# Fitting a nanobody to a DUF2917 protein

Our target is a DUF2917 domain-containing protein from an unclassified Roseateles, and the sequence may cover just one domain of it. The site consists of the target's N-terminal segment, together with nearby strands and loops.

The target sequence: MNTASIDAQELALPRRGPVQHLDCEAGAAAELLVLEGRVWLTREGWLDDHFLAAGERWTVAGPARLHVSADGGDAALLALRRRSG

The binder is a nanobody of 125 residues, and it starts as: EVQLVESGGGLVQPGGSLRLSCAASGVTSRRNAWGWFRQAPGKGREFVATHVYLGGGGRTNYADSVKGRFTISRDNAGNSVYLQMNSLRAEDTAVYYCLFLERKDPYLGRVKEYWGQGTQVTVSS

Residues are numbered straight along each chain, without an antibody numbering scheme. Every structure here is a prediction, and every change in binding is computed from those structures rather than measured.

At the outset, the binder's CDR3 lies along the target's Ile6 to Glu10, joined to that strand by backbone hydrogen bonds. CDR2 covers the target's Leu35, Glu36 and Asp74 to Leu77, while framework phenylalanines meet the target's Leu33, Ala54 and Gly55. Each round makes one or more swaps in the best design so far.

## CDR2 and CDR3 against the strands

We begin with L54F, R59N, E113M and Y114S, and the variant is predicted to bind worse. In the starting design, the binder's Leu54 nestles among the target's Glu36, Ala75, Ala76 and Leu77, and its Arg59 forms salt bridges to Glu36 and Asp74. Its Glu113 and Tyr114 lie along the target's N-terminal segment. Asparagine cannot supply arginine's charge, which may matter, but the variant can't be placed reliably and no swap can be singled out.

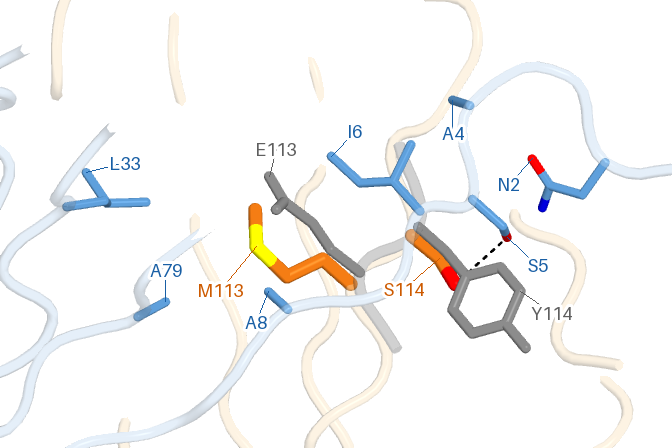
E113M and Y114S near the target's Ser5 and Ile6, with old side chains gray, new ones orange and target residues blue. In every panel, a dashed line is a polar contact in that particular model; the discussion ignores those that don't recur across predictions.

With L101F, R103K and V111M, the modelled interaction gets weaker. These CDR3 positions originally touch the target's Leu35, Glu10, and Ala8 with Glu10, respectively. Each swap keeps the general chemistry, hydrophobic or positive, while changing shape. The new arrangement is too uncertain to explain the loss.

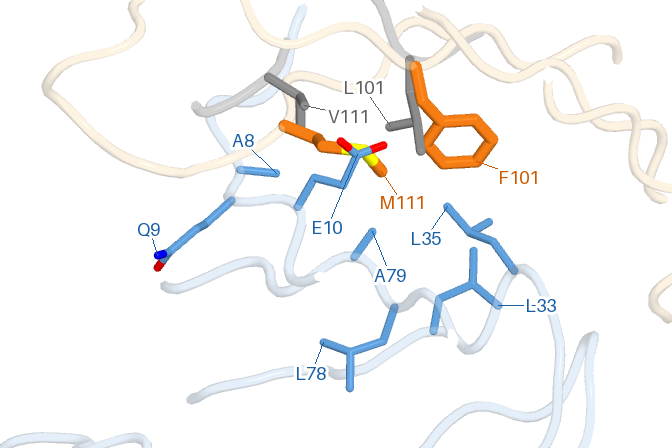
V111M and L101F, laid onto the earlier design's pose, near the target's Ala8, Leu35 and Ala79.

The set T50Y, V52M, V111I and K112R is computed to be unfavorable. The binder's small Thr50 hydrogen-bonds to the backbone of the target's Leu35, and its Val52 rests against Glu36 and Leu77. In CDR3, Val111 pairs with the target's Ala8 and Lys112 with Asp7. All the replacements are bulkier, so crowding is possible, though we have no trustworthy structure to check.

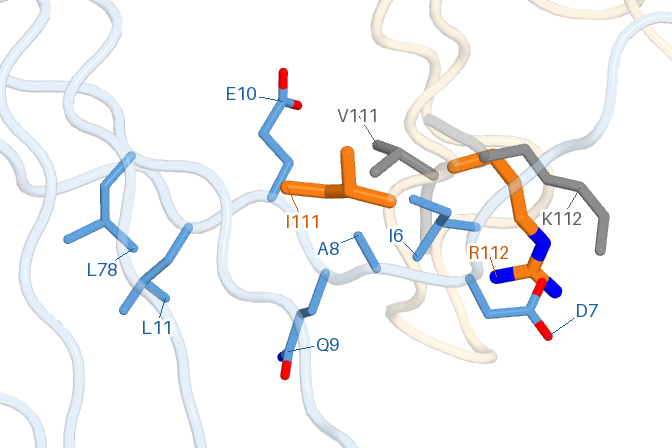
V111I and K112R, laid onto the earlier design's pose, along the target's Asp7, Ala8 and Glu10.

Next come R103T, L108V and G109A, and this variant is predicted to bind worse. The binder's Arg103 makes a salt bridge with the target's Glu10, Leu108 grazes Gln9, and Gly109 bonds to Glu10 backbone to backbone. Threonine gives up the positive charge, a plausible cost, although the variant's position is unresolved. We still have the starting design.

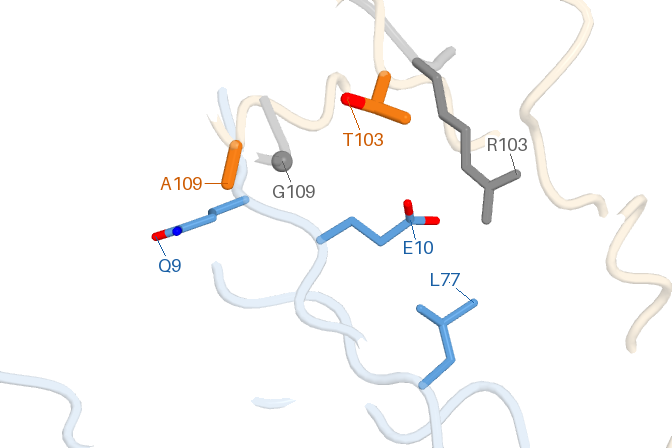
G109A and R103T, laid onto the earlier design's pose, beside the target's Gln9 and Glu10.

## CDR1 and the margins of the interface

When we make A33P, G55N and G58P, the modelled interaction gets stronger. None of these binder positions has a steady target contact beforehand. Now Pro33 in CDR1 brushes the target's Glu10 and Leu35, Asn55 in CDR2 brushes Ala75, and Pro58 stays clear. Such light contacts explain little. Adding prolines and removing glycines restricts a backbone, so the loops may be better held in shape. We carry all three swaps forward.

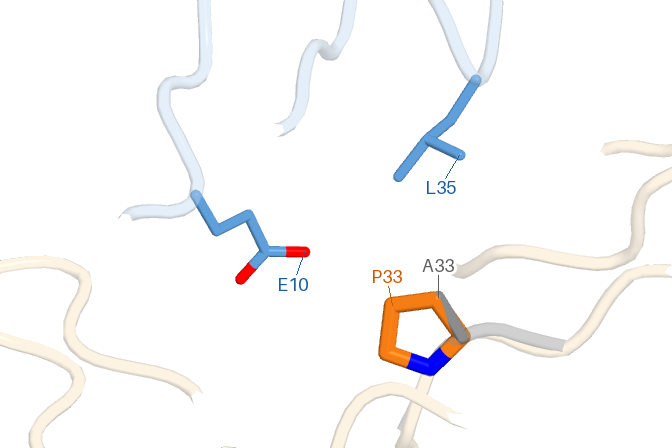
A33P beside the target's Glu10 and Leu35.

On that design, N55S, R59V and Y114I are computed to be unfavorable. The binder's Ser55 loses touch with the target's Ala75. Val59 still meets Glu36 but cannot form arginine's salt bridges to Glu36 and Asp74, and Ile114 trades Ala4 for Thr3 while keeping Ser5. The binder's Leu54 also slips from much of its patch. Despite gains elsewhere, a loosened CDR2 seems a likely cause.

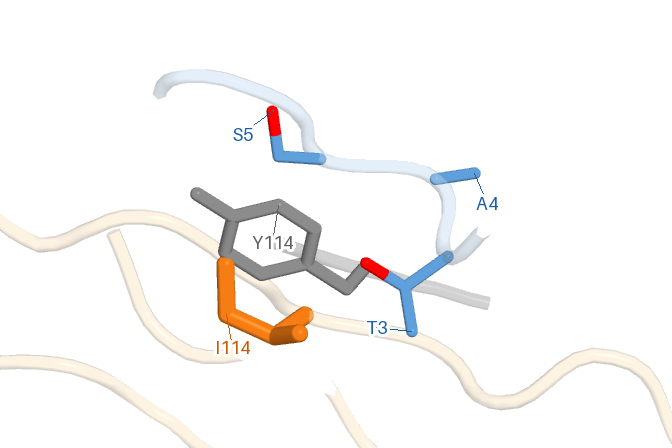
Y114I next to the target's Thr3, Ala4 and Ser5.

Y107V on its own leaves predicted binding about the same. Neither tyrosine nor valine at this CDR3 position makes steady contact with the target, so the ring seems to offer the interface little. We keep tyrosine.

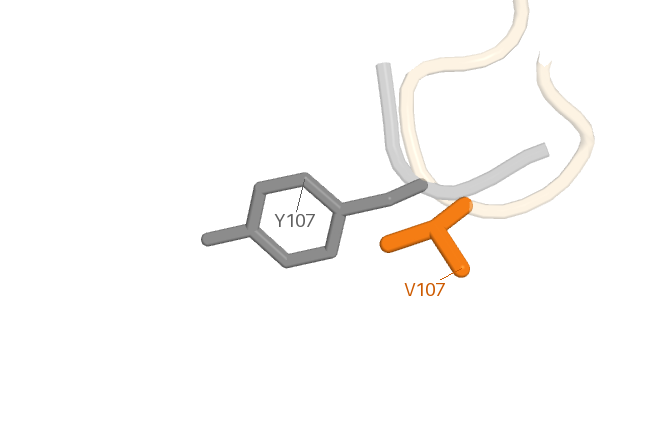
Y107V, with no target residue close enough to be drawn.

After Y53A, G109N and K112R, the modelled interaction gets far weaker. Beforehand, the binder's Tyr53 only skims the target's Leu77, Gly109 bonds to the Glu10 backbone, and Lys112 touches Ser5 and pairs with Asp7. Arginine keeps that charge, while the other swaps remove a ring and fill out a glycine. Without a dependable placement, the cause stays open.

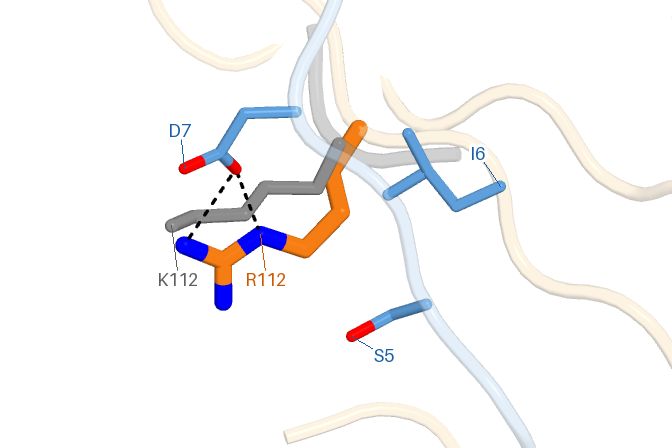
K112R beside the target's Ser5, Ile6 and Asp7.

P33D is computed to be roughly neutral. Where the binder's proline lightly touches the target's Glu10 and Leu35, aspartate puts a negative charge near Glu10. Meanwhile the binder's Val52 gains contact with Leu35, which perhaps offsets the repulsion. Proline stays, though it is evidently not essential here.

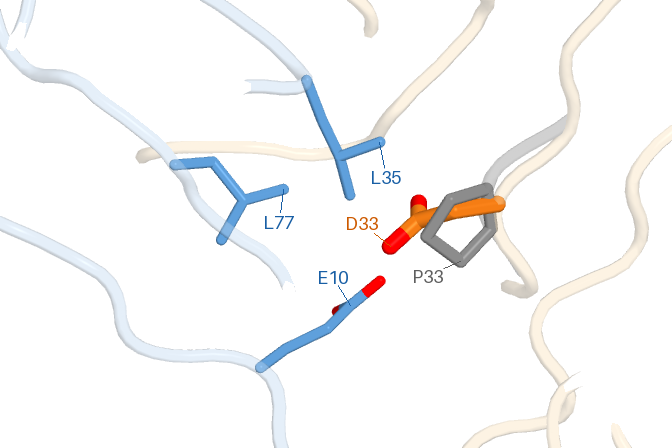
P33D near the target's Glu10, Leu35 and Leu77.

With T50N, L54F and G109L, predicted binding hardly changes. The binder's Asn50 keeps the hydrogen bond to the backbone of the target's Leu35. Phe54 covers leucine's old patch and reaches Ala12, and Leu109 keeps its backbone bond while leaning on Glu10. However, the binder's Val52 loses Glu36 and Leu77, and Arg59 loses its bridge to Asp74. Gains and losses may cancel, and we keep none of these swaps.

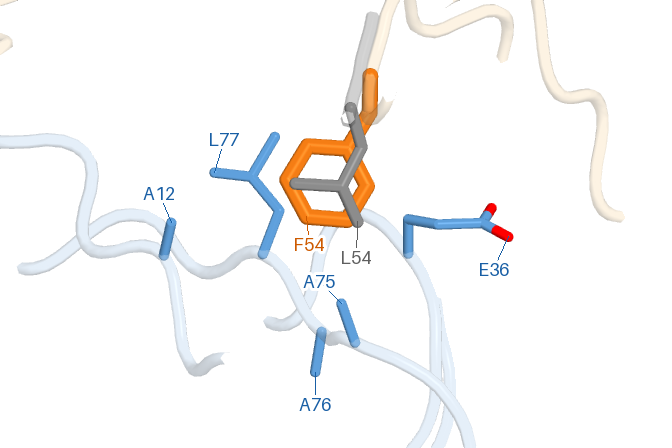
L54F among the target's Ala12, Glu36, Ala75, Ala76 and Leu77.

The variant with P33Y, G109D and V111L is predicted to bind far worse. The binder's Pro33 and Gly109 both sit by the target's Glu10, and Val111 lies along Ala8 to Glu10. The swaps crowd a ring, an acid and a longer side chain into that neighborhood. Bulk or repulsion could be responsible, but the complex is too uncertain to tell.

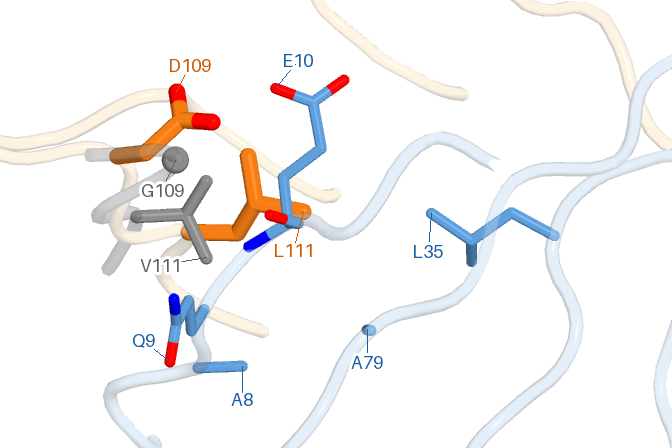
V111L and G109D by the target's Ala8, Gln9 and Glu10.

## Around the target's Glu10, Leu35 and Arg81

R103N alone makes the modelled interaction weaker. The binder's arginine lies against the target's Glu10 and forms a salt bridge with it, whereas the short, neutral asparagine only just reaches it. This suggests that the position needs reach and positive charge, consistent with the earlier variant containing threonine.

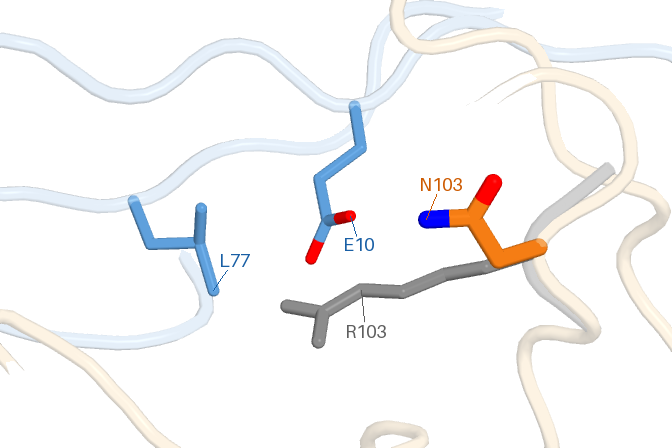
R103N near the target's Glu10 and Leu77.

L101F alone is predicted to bind better. The binder's leucine contacts the target's Leu35, and phenylalanine keeps that contact while extending to Ala79. The broader ring probably covers this hydrophobic surface more fully. We saw the same swap in a losing set in the second round, so its companions or the surrounding design seem to matter. Phe101 joins the best design so far.

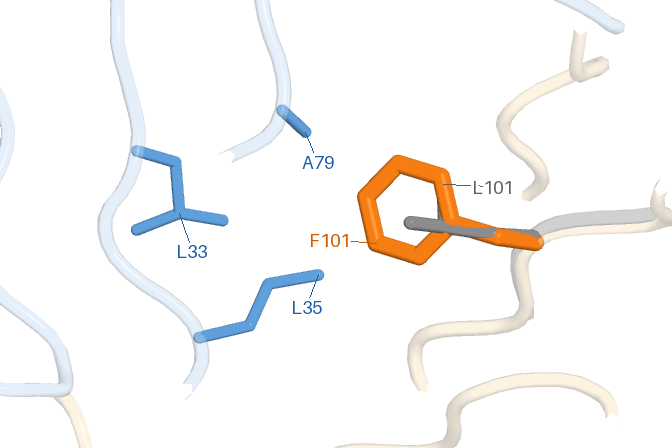
L101F with the target's Leu33, Leu35 and Ala79.

E113T is computed to be highly unfavorable. In the current design, the binder's Glu113 bonds to the backbone of the target's Ile6, rests against that residue and forms a salt bridge with Arg81. Threonine keeps the backbone pairing and adds a hydrogen bond to the Ile6 backbone, but loses both the packing and the salt bridge. Apparently the extra bond cannot replace a long, negative side chain.

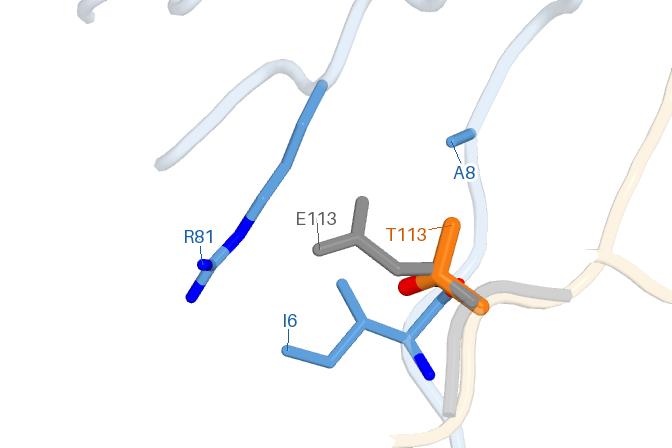
E113T among the target's Ile6, Ala8 and Arg81.

## CDR3 along the N-terminal segment

For N55P, L99E, G109N and V111A, the modelled interaction gets much weaker. The binder's Asn55 is in light contact with the target's Asp74 and Ala75, and Leu99 with Leu33, while Gly109 and Val111 pair with the target's strand. A charge beside Leu33 and less hydrophobic cover over Ala8 could both hurt, though no reliable structure confirms either.

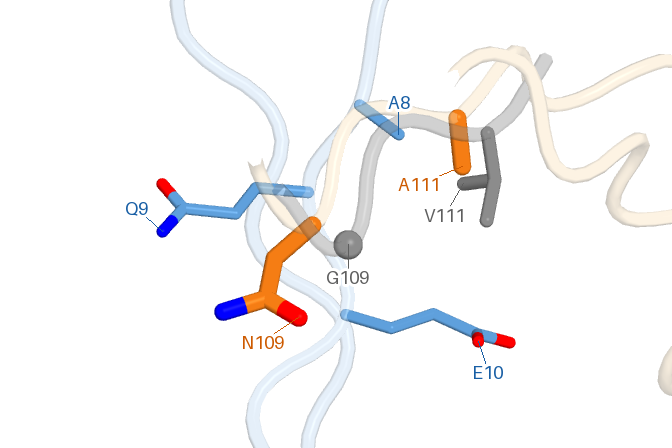
V111A and G109N along the target's Ala8, Gln9 and Glu10.

Y53D, L99F, K112E and Y114E give a variant that is predicted to bind far worse. Before the swaps, the binder's Tyr53 and Leu99 skim the target's Leu77 and Leu33, Lys112 pairs with Asp7, and Tyr114 touches Thr3 and Ser5. Glutamate at 112 would turn attraction to Asp7 into repulsion. That is a reasonable suspect, but the variant has no well-defined placement.

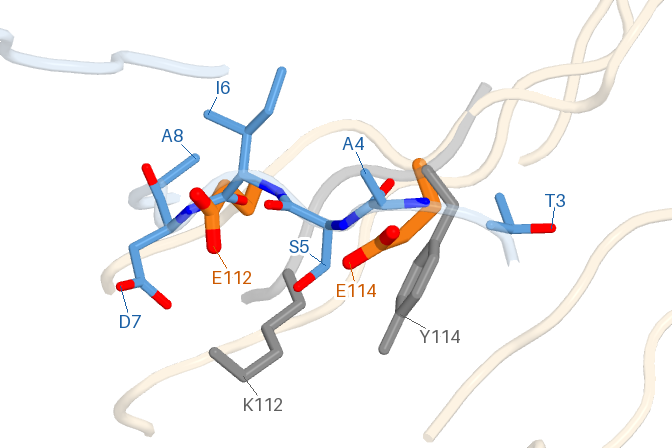
Y114E and K112E, laid onto the earlier design's pose, by the target's Thr3, Ser5 and Asp7.

Y114K makes little difference to the modelled interaction. Like tyrosine, the binder's lysine touches the target's Ser5, and it now hydrogen-bonds to the backbone of Thr3. The binder's Trp115 gains a backbone bond to Thr3 as Leu4 loses one. This end of the interface seems able to rearrange at little cost, and we keep tyrosine.

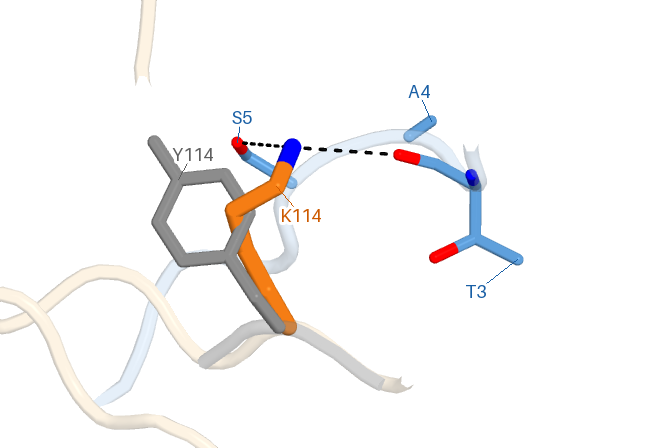
Y114K beside the target's Thr3, Ala4 and Ser5.

The combination L99S, G109D and E113D is computed to be strongly unfavorable. It replaces the binder's leucine near the target's Leu33 with a small polar residue, adds an acid by Glu10, and shortens the acid that reaches Arg81. Any of these could contribute, and we cannot place the variant well enough to choose.

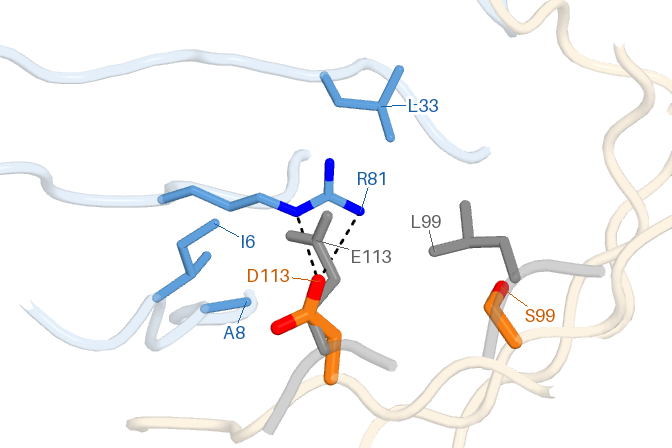
E113D and L99S near the target's Ile6, Leu33 and Arg81.

With S29Y, R103K, R110K and V111M, the nanobody is predicted to bind better. The binder's position 29 remains away from the target, and 110 still only grazes Ala8. Lys103 lies less closely against Glu10 but preserves the salt bridge. Met111 keeps the backbone bond to Ala8 and reaches Ala79, while giving up Gln9. Nearby, the binder's Phe101 gains Ala8, Val52 gains Leu35 and Glu113 settles against Arg81, although Leu4 loses Thr3.

A fuller hydrophobic cluster may explain the gain, but no single swap can take the credit. We keep all four. Notice that the design now contains every swap from the second round, whose computed effect evidently depends on the rest of the nanobody.

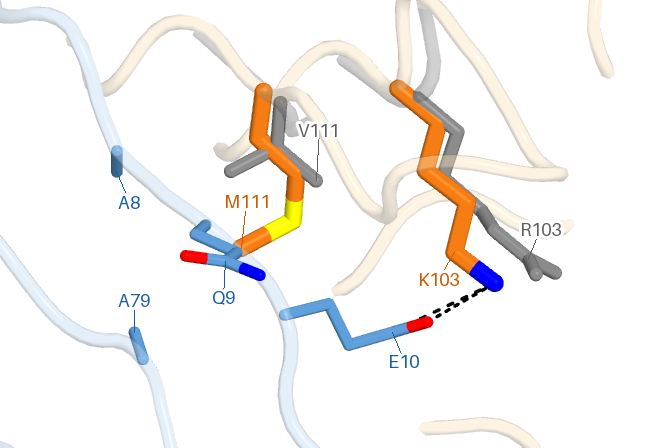
V111M and R103K by the target's Ala8, Glu10 and Ala79.

## The whole interface

That design is the best overall, carrying S29Y, A33P, G55N, G58P, L101F, R103K, R110K and V111M. It is predicted to bind far better than the start, and its modelled interface is moderately confident.

The final sequence: EVQLVESGGGLVQPGGSLRLSCAASGVTYRRNPWGWFRQAPGKGREFVATHVYLNGGPRTNYADSVKGRFTISRDNAGNSVYLQMNSLRAEDTAVYYCLFFEKKDPYLGKMKEYWGQGTQVTVSS

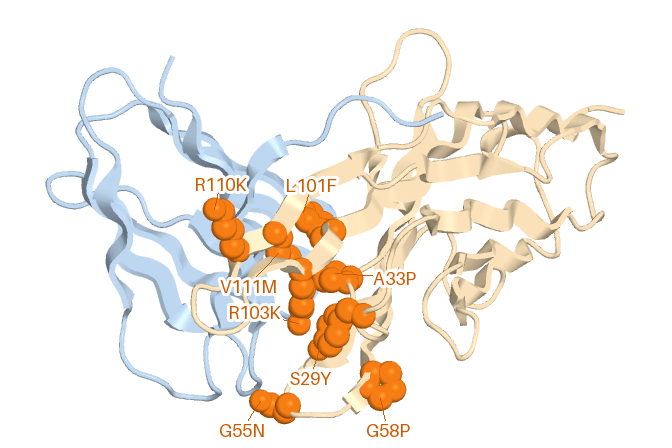
The final complex, with the target pale blue, the binder pale orange and the side chains that differ from the start as orange spheres.

So what does this target want? The predictions favor a CDR3 that pairs with the backbone of the target's Ile6, Ala8 and Glu10 through binder positions 113, 111 and 109. They favor matched charges along that strand: glutamate at 113 for the target's Arg81, a long positive side chain at 103 for Glu10 and, less directly tested, lysine at 112 for Asp7. Over the target's Ala8, Leu35 and Ala79, they favor generous hydrophobic cover, with phenylalanine at 101 and, in this design, methionine at 111.

In CDR2, the favored design keeps a small polar residue at 50 for the target's Leu35 backbone, hydrophobic residues at 52 and 54 near Leu77, and arginine at 59 facing Glu36 and Asp74. The binder's positions 107 and 114 appear more forgiving.

Above all, the predictions argue against short, neutral side chains at 103 and 113. More tentatively, since these swaps only came in groups, they argue against removing the charge at 59, placing acids at 109 or 112, and replacing Leu99.